Q: The target is a helix-turn-helix domain protein from Cyanobacteriota: MGKAGKALKQVLETYSISQNKLAVTMGTGRPNVHRWVNEMTDPVADTLLEIRDALKKINPAAADEFIRLYLGDADHDE

The starting nanobody, numbered sequentially along its chain, is: EVQLLESGGGLVQPGGSLRLSCAASGRTFGIVAMAWFRQAPGKERELVSEINRYGKTLYADSVKGRFTISRDNSKNTLYLQMNSLKPEDTAVYYCNANQYVDNREYDYWGQGTLVTVSS

This is the structural model for those sequences.
Amino acid sequence: MGKAGKALKQVLETYSISQNKLAVTMGTGRPNVHRWVNEMTDPVADTLLEIRDALKKINPAAADEFIRLYLGDADHDE
Amino acid sequence: EVQLLESGGGLVQPGGSLRLSCAASGRTFGIVAMAWFRQAPGKERELVSEINRYGKTLYADSVKGRFTISRDNSKNTLYLQMNSLKPEDTAVYYCNANQYVDNREYDYWGQGTLVTVSS
């Protein structure tokens, strides 16, 4: 369903970032992060930038990976 | 704005069943998910179940197999069928709706309906 949710779930797992940590950093409720990660809803466009910015505050590599997964090829040659 | 009105709560013996309803009214276009949360005395509010506009559902582990979430889009009504109720299910149950309008996200909450499971 949601490409952003899949990217976010992978990034949170890979970089050991909790859903609550992200929600607090963004100033949003944990239900919204939970919904995105579980592909119940998709973030709106402006919220994608807020997700990237929050990830950057936590771990810049995680933010870069999120953008790569969401905007780049989902299929890796890896 | 969306208004949510829960009903169907009450007192029931362990092992019993209840069906909660949540009627959504007002500007309901753009509702993308609806959920049931509950809050027991002295505890934090927790997700019980959620259903999105495509019919995908989630359940808390503590209620899987006993509770069923559903909705009637023609009536803008969310349901929670609660079977095999236990004393630990005692809580105020809240309806929640997530709405997307004009690139904004909104959350709405009902007033809650009390469910008491006691012998």

A: Every structure here, and every verdict on whether a mutation strengthens, weakens or preserves binding, is computed rather than measured.

Q: What does Y to V at position 100, in the binder's CDR3, do?

A: Predicted binding is essentially unchanged. Neither version can be placed reliably on the target, so there are no contacts to compare. The starting design remains the parent, the best design so far, on which each trial builds.

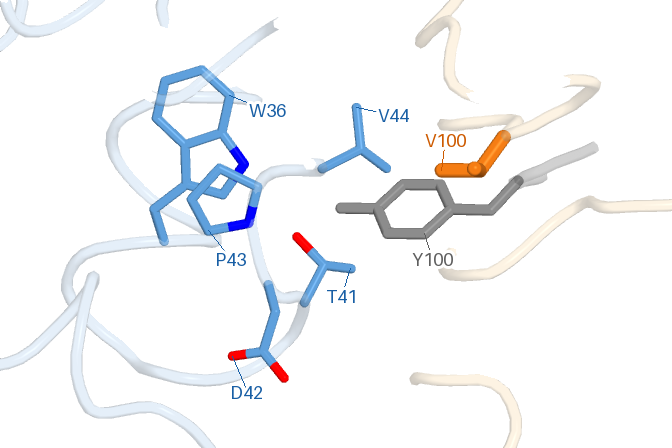
Y to V at position 100, with the old side chain gray, the new one orange, and target W36, T41, D42, P43 and V44 blue. Dashes in these pictures mark polar contacts in a single prediction; the text follows the consensus of the predictions, so the two can differ.

Q: What about Y to M at position 54 with L to T at position 58, both in CDR2?

A: The pair is predicted to be harmful. With the binding mode still uncertain, there is no structural explanation, and neither mutation can be singled out.

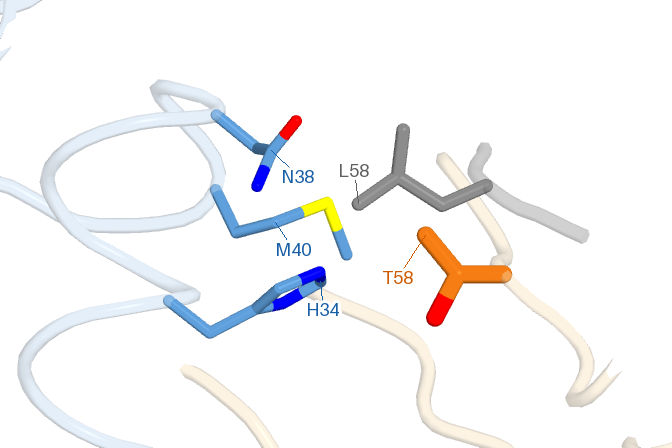
L to T at position 58, with target H34, N38 and M40.

Q: And N to Q at position 98, in CDR3?

A: Predicted binding is greatly improved, and this becomes the parent. The binder now has a well-defined placement, in which Q98 hydrogen bonds to target N32 and T41 and rests against both of them and R35. Glutamine carries the same amide as asparagine one carbon farther out, which may suit the spacing of these polar partners.

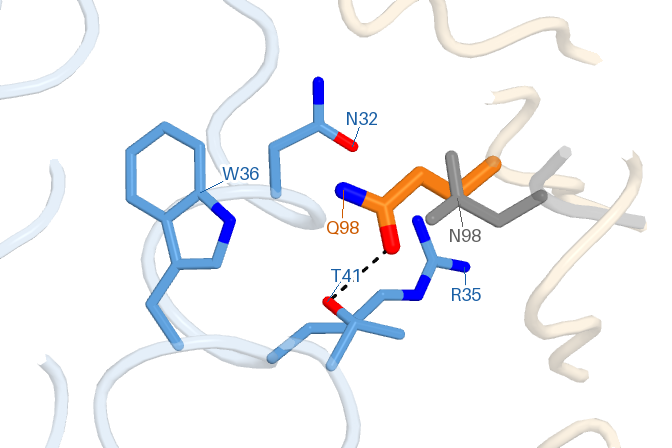
N to Q at position 98, with target N32, R35, W36 and T41.

Q: How does E to K at position 50, in CDR2, fare?

A: It is computed to be highly unfavorable. The binder's E50 forms a salt bridge with target R35 and lies against R35 and M40, whereas the lysine variant has no dependable placement. Putting a positive charge beside that arginine probably turns attraction into repulsion.

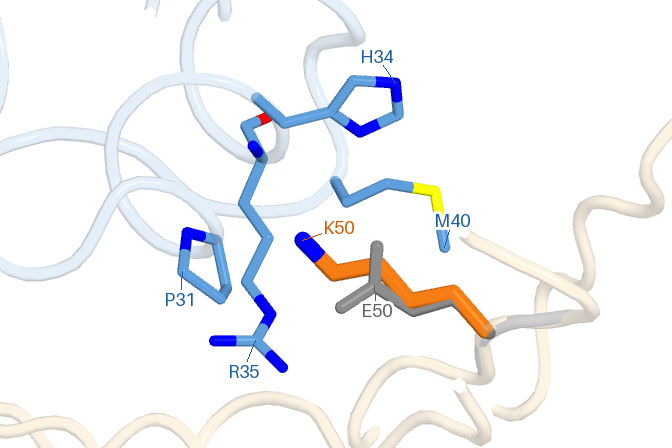
E to K at position 50, overlaid on the parent's pose, with target P31, H34, R35 and M40.

Q: What happens with N to D at position 52, in the same loop?

A: Predicted binding is sharply reduced. The parent's N52 touches target M40 and hydrogen bonds to its backbone, but with aspartate the complex becomes uncertain. The two side chains are similar in shape, so the likely cause is the added charge or the loss of the amide as a hydrogen bond donor.

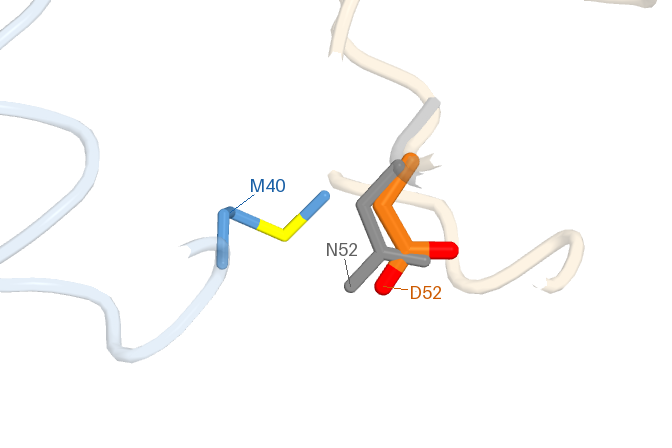
N to D at position 52, with target M40.

Q: What about T to S at position 57, in CDR2, with D to M at position 107, in CDR3?

A: This variant underperforms the parent in silico. Either residue at 57 only grazes target M40. Position 107 shifts from target N32 to G29 and P31, while the binder's N96 loses its contact with P31. The cost cannot be assigned to either mutation alone.

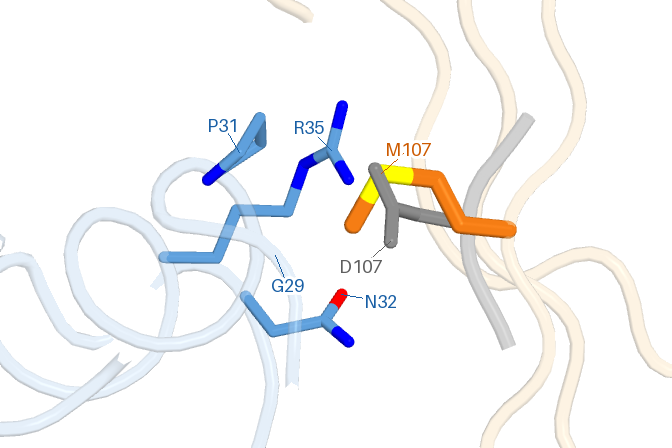
D to M at position 107, with target G29, P31, N32 and R35.

Q: And D to L at position 107, by itself?

A: It is predicted to be harmless but brings no gain, so the parent stays. Leucine keeps aspartate's contact with target N32 and adds G29 and P31, and the binder's E44 gains a salt bridge to target R30. Meanwhile, binder N96 and Q98 stop packing against target P31 and N32, respectively. The gains and losses may cancel, and a charge at 107 appears dispensable.

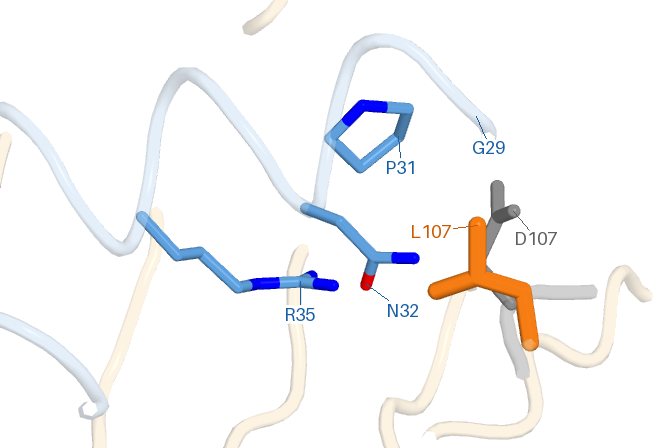
D to L at position 107, with target G29, P31, N32 and R35.

Q: What comes of N to M at position 103 with D to V at position 107, both in CDR3?

A: The result is far inferior by the score. In the parent, N103 hydrogen bonds to target D46 and D107 touches target N32, while the variant cannot be positioned with confidence. Methionine cannot replace that hydrogen bond, which may contribute, although the valine could matter too.

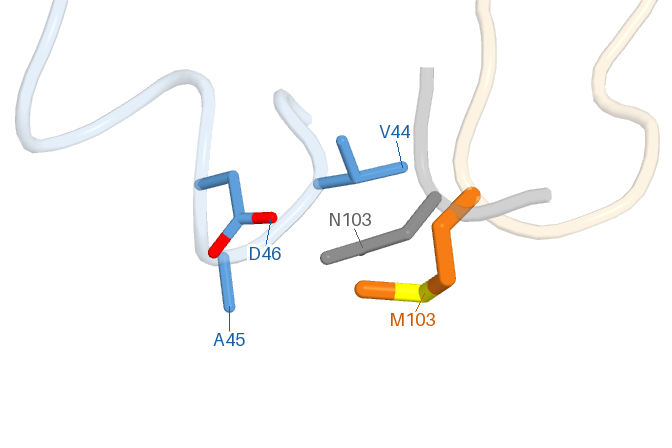
N to M at position 103, with target V44, A45 and D46.

Q: How about N to G at position 103 alone?

A: Predicted binding is reduced. Glycine only brushes target V44 and D46, and the binder's D107 also loses touch with target N32. Removing the side chain removes the hydrogen bond to D46, suggesting that a donor facing this acidic residue is useful.

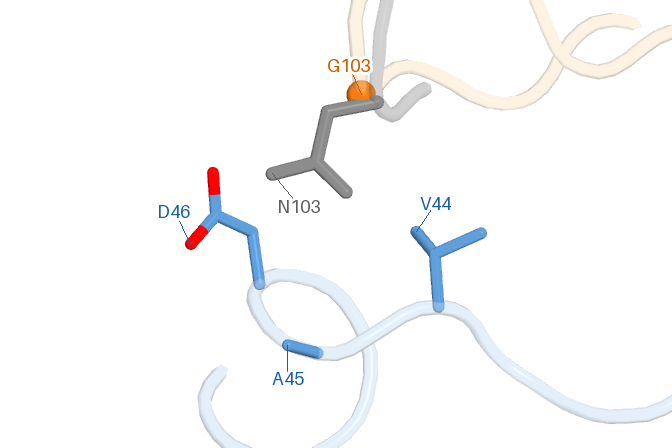
N to G at position 103, with target V44, A45 and D46.

Q: What does N to D at position 96, in CDR3, do?

A: It is predicted to be very harmful. The binder's N96 sits against target P31 and hydrogen bonds to R35, and the aspartate variant has no clear binding mode. An acid beside arginine might look attractive, but the binder's E50 already pairs with R35, and a second negative charge may be hard to accommodate there.

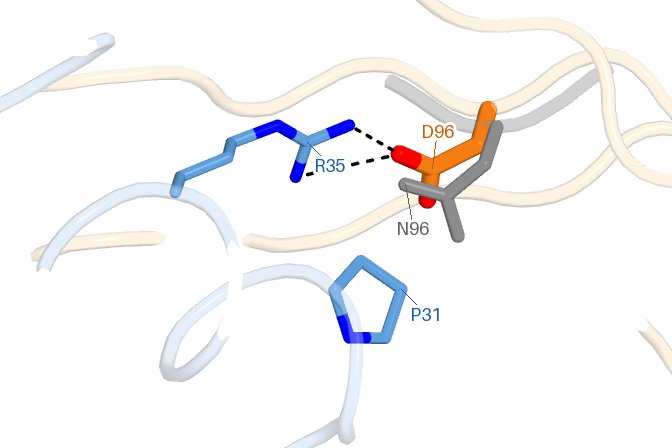
N to D at position 96, with target P31 and R35.

Q: And Q to G at position 98 together with N to G at position 103?

A: Predicted binding is about unchanged, and the parent is kept. G98 gives up the hydrogen bonds to target N32 and T41 and hardly reaches R35, while G103 loses target D46 and just skims V44. Binder E105 and D107 also stop packing against target V44 and N32, respectively. The contacts do not explain this outcome, especially as glycine at 103 alone is unfavorable. It does caution against treating Q98's hydrogen bonds as essential.

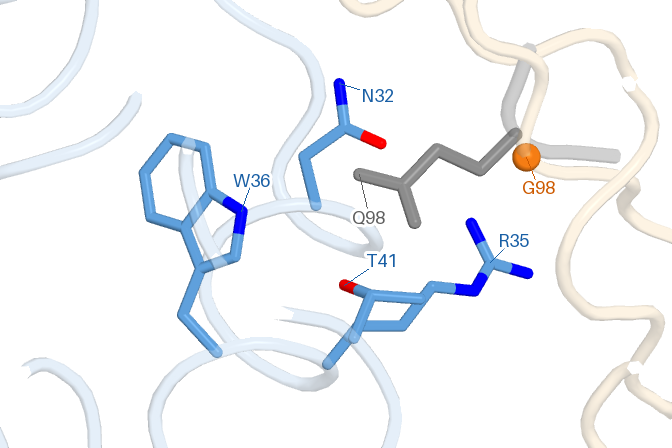
Q to G at position 98, with target N32, R35, W36 and T41.

Q: What is the effect of E to L at position 105, in CDR3?

A: It is computed to be strongly unfavorable. The binder's E105 nestles against target W36, V44 and T47, hydrogen bonding to T47 and the backbone of V44. With leucine, no trustworthy complex emerges. Despite its hydrophobic neighbors, this spot seems to need a polar tip that can accept hydrogen bonds.

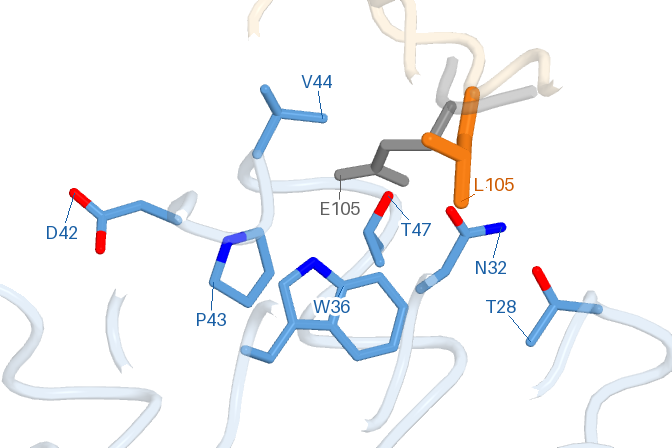
E to L at position 105, with target residues including W36, V44 and T47.

Q: What about N to W at position 103 with Y to N at position 106, also in CDR3?

A: The pair is inferior to the parent by the score. Beforehand, N103 bonds to target D46 and Y106 makes only glancing contact with target N32; afterward, the placement is uncertain. A bulky tryptophan may be a poor substitute for the small amide, but this trial does not separate the mutations.

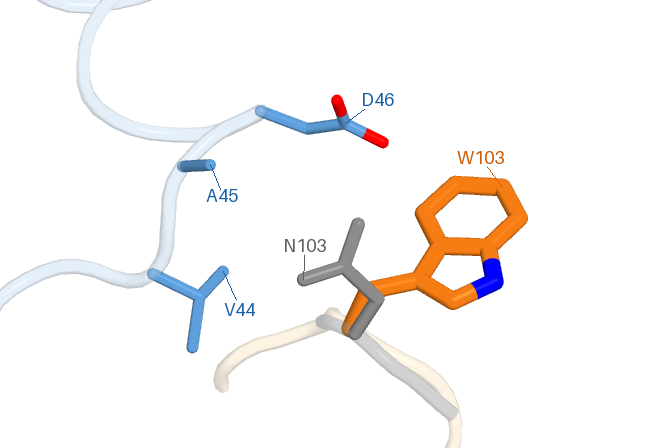
N to W at position 103, with target V44, A45 and D46.

Q: How does Q to Y at position 98 turn out?

A: It underperforms badly in silico. Glutamine fits among target N32, R35 and T41, while the tyrosine variant finds no convincing placement. Since glycine is tolerated here, at least alongside glycine at 103, crowding by the ring is a likelier cause than lost hydrogen bonds alone.

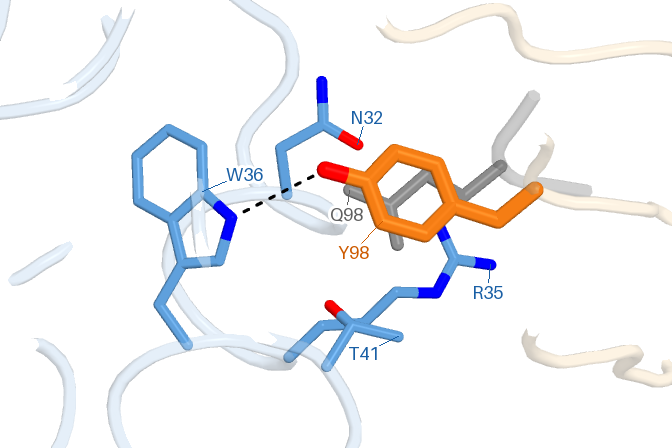
Q to Y at position 98, with target N32, R35, W36 and T41.

Q: And N to Y at position 103?

A: It is predicted to be harmful. Tyrosine trades the hydrogen bond to target D46 for a faint contact with V44, and the binder's D107 comes away from target N32. Both glycine and tyrosine fall short as single mutations, which suggests that asparagine's compact polar group suits this site.

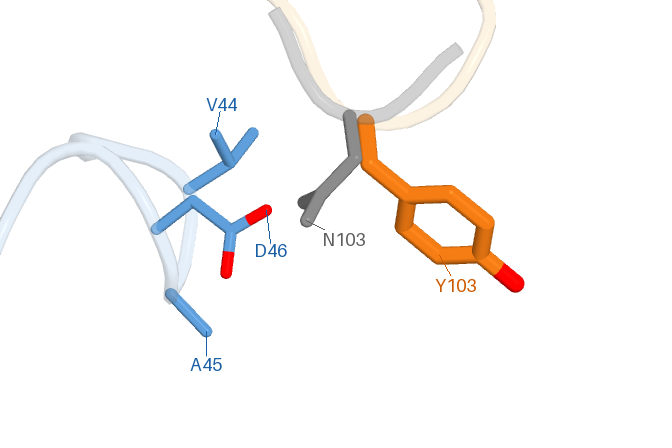
N to Y at position 103, with target V44, A45 and D46.

Q: What happens with R to P at position 104, in CDR3?

A: Predicted binding is reduced. The binder's R104 has only marginal contact with target V44, yet proline leaves the binding mode unresolved. That contact explains little. Proline restricts the backbone and might distort the loop between binder N103 and E105.

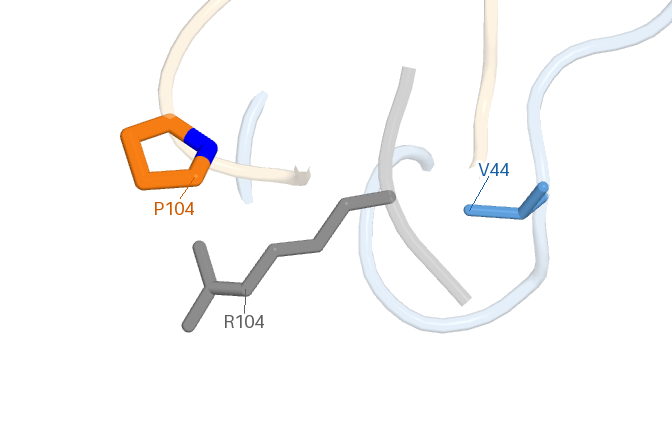
R to P at position 104, overlaid on the parent's pose, with target V44.

Q: What about Y to R at position 54, in CDR2, with Y to I at position 100, in CDR3?

A: This variant is far superior by the score and becomes the parent, retaining Q98. Y54 has no consistent target contact, and R54 only grazes target M1. Isoleucine at 100 lies against target V44, as tyrosine does. An aliphatic side chain is a reasonable partner for valine, but these contacts do not account for so large a gain, and neither mutation can take sole credit.

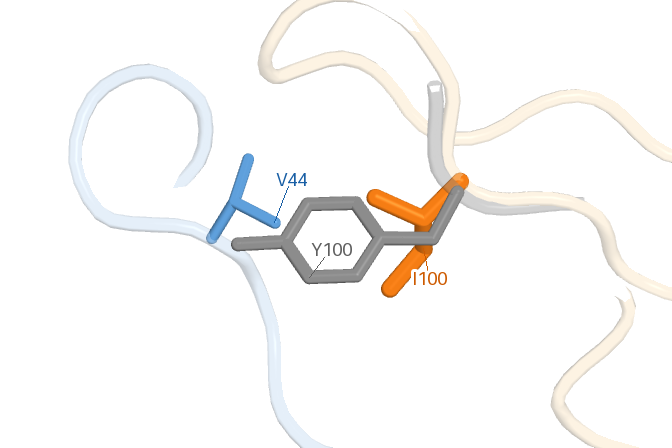
Y to I at position 100, with target V44.

Q: What does V to Y at position 32, in CDR1, do?

A: It is computed to be very unfavorable. The binder's V32 rests on target T41, whereas tyrosine finds no lasting partner, and binder N103 stops packing against target D46. The ring may be too large for the space that valine fills.

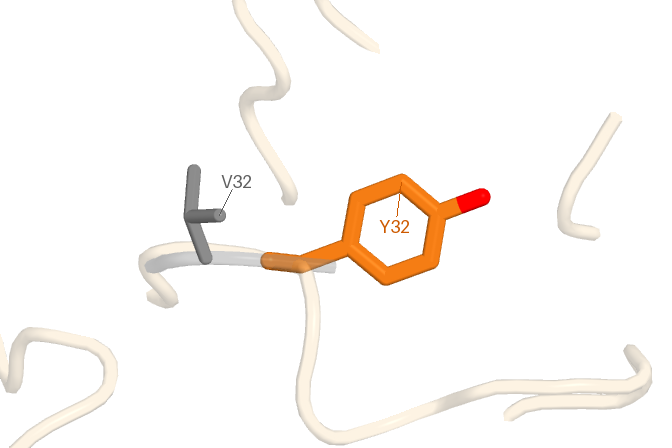
V to Y at position 32, with the parent overlaid on the variant's pose.

Q: And V to P at position 32?

A: It is predicted to be helpful and is carried forward. Proline keeps valine's contact with target T41. Elsewhere, binder K56 gains a hydrogen bond to the backbone of target N38 and binder D107 meets target P31, though N103 no longer packs against target V44 and D46. A compact, rigid residue may shape CDR1 so that the binder sits a little differently.

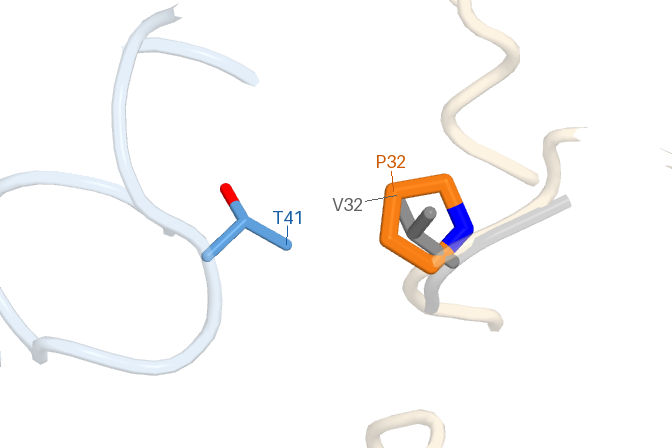
V to P at position 32, with target T41.

Q: Which design is best overall?

A: It is the one combining V to P at position 32, Y to R at position 54, N to Q at position 98 and Y to I at position 100. It far outperforms the start in silico, and its interface is modelled with confidence.

Its sequence is: EVQLLESGGGLVQPGGSLRLSCAASGRTFGIPAMAWFRQAPGKERELVSEINRRGKTLYADSVKGRFTISRDNSKNTLYLQMNSLKPEDTAVYYCNAQQIVDNREYDYWGQGTLVTVSS

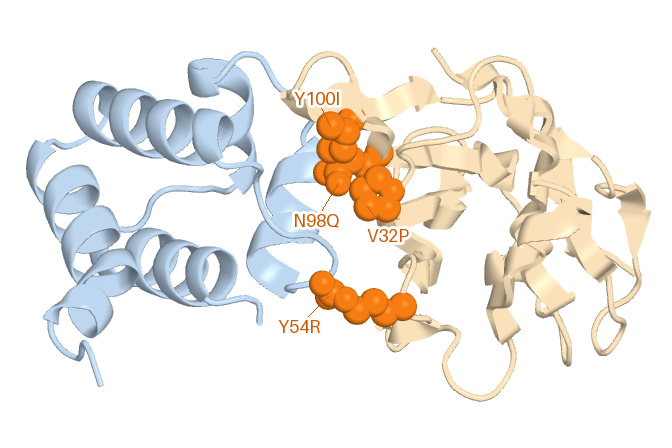
The whole final complex, with the target pale blue, the binder pale orange and the side chains that differ from the start as orange spheres.

Q: What does this target want from a binder?

A: The predictions favor well-matched polar groups around target R35: an acid at binder position 50 and neutral amides at 96 and 98, with Q98 also reaching target N32 and T41. Further along CDR3, they favor glutamate at 105 for target T47 and the V44 backbone, and asparagine at 103 for target D46. In the final model, binder R104 also forms a salt bridge with the target's E50.

Packing surrounds these bonds. Target M40 is met by binder K56, L58 and N52, where a neutral amide is preferred, and target P31 by binder D107 and the framework's F37 and W109. A compact proline at 32 suits target T41. Isoleucine at 100, against target V44, is favored together with arginine at 54, while position 107 tolerates leucine.

The predictions argue against a positive charge at binder position 50, acids at 52 or 96, large aromatic rings at 32, 98 or 103, proline at 104, and a purely hydrophobic side chain at 105.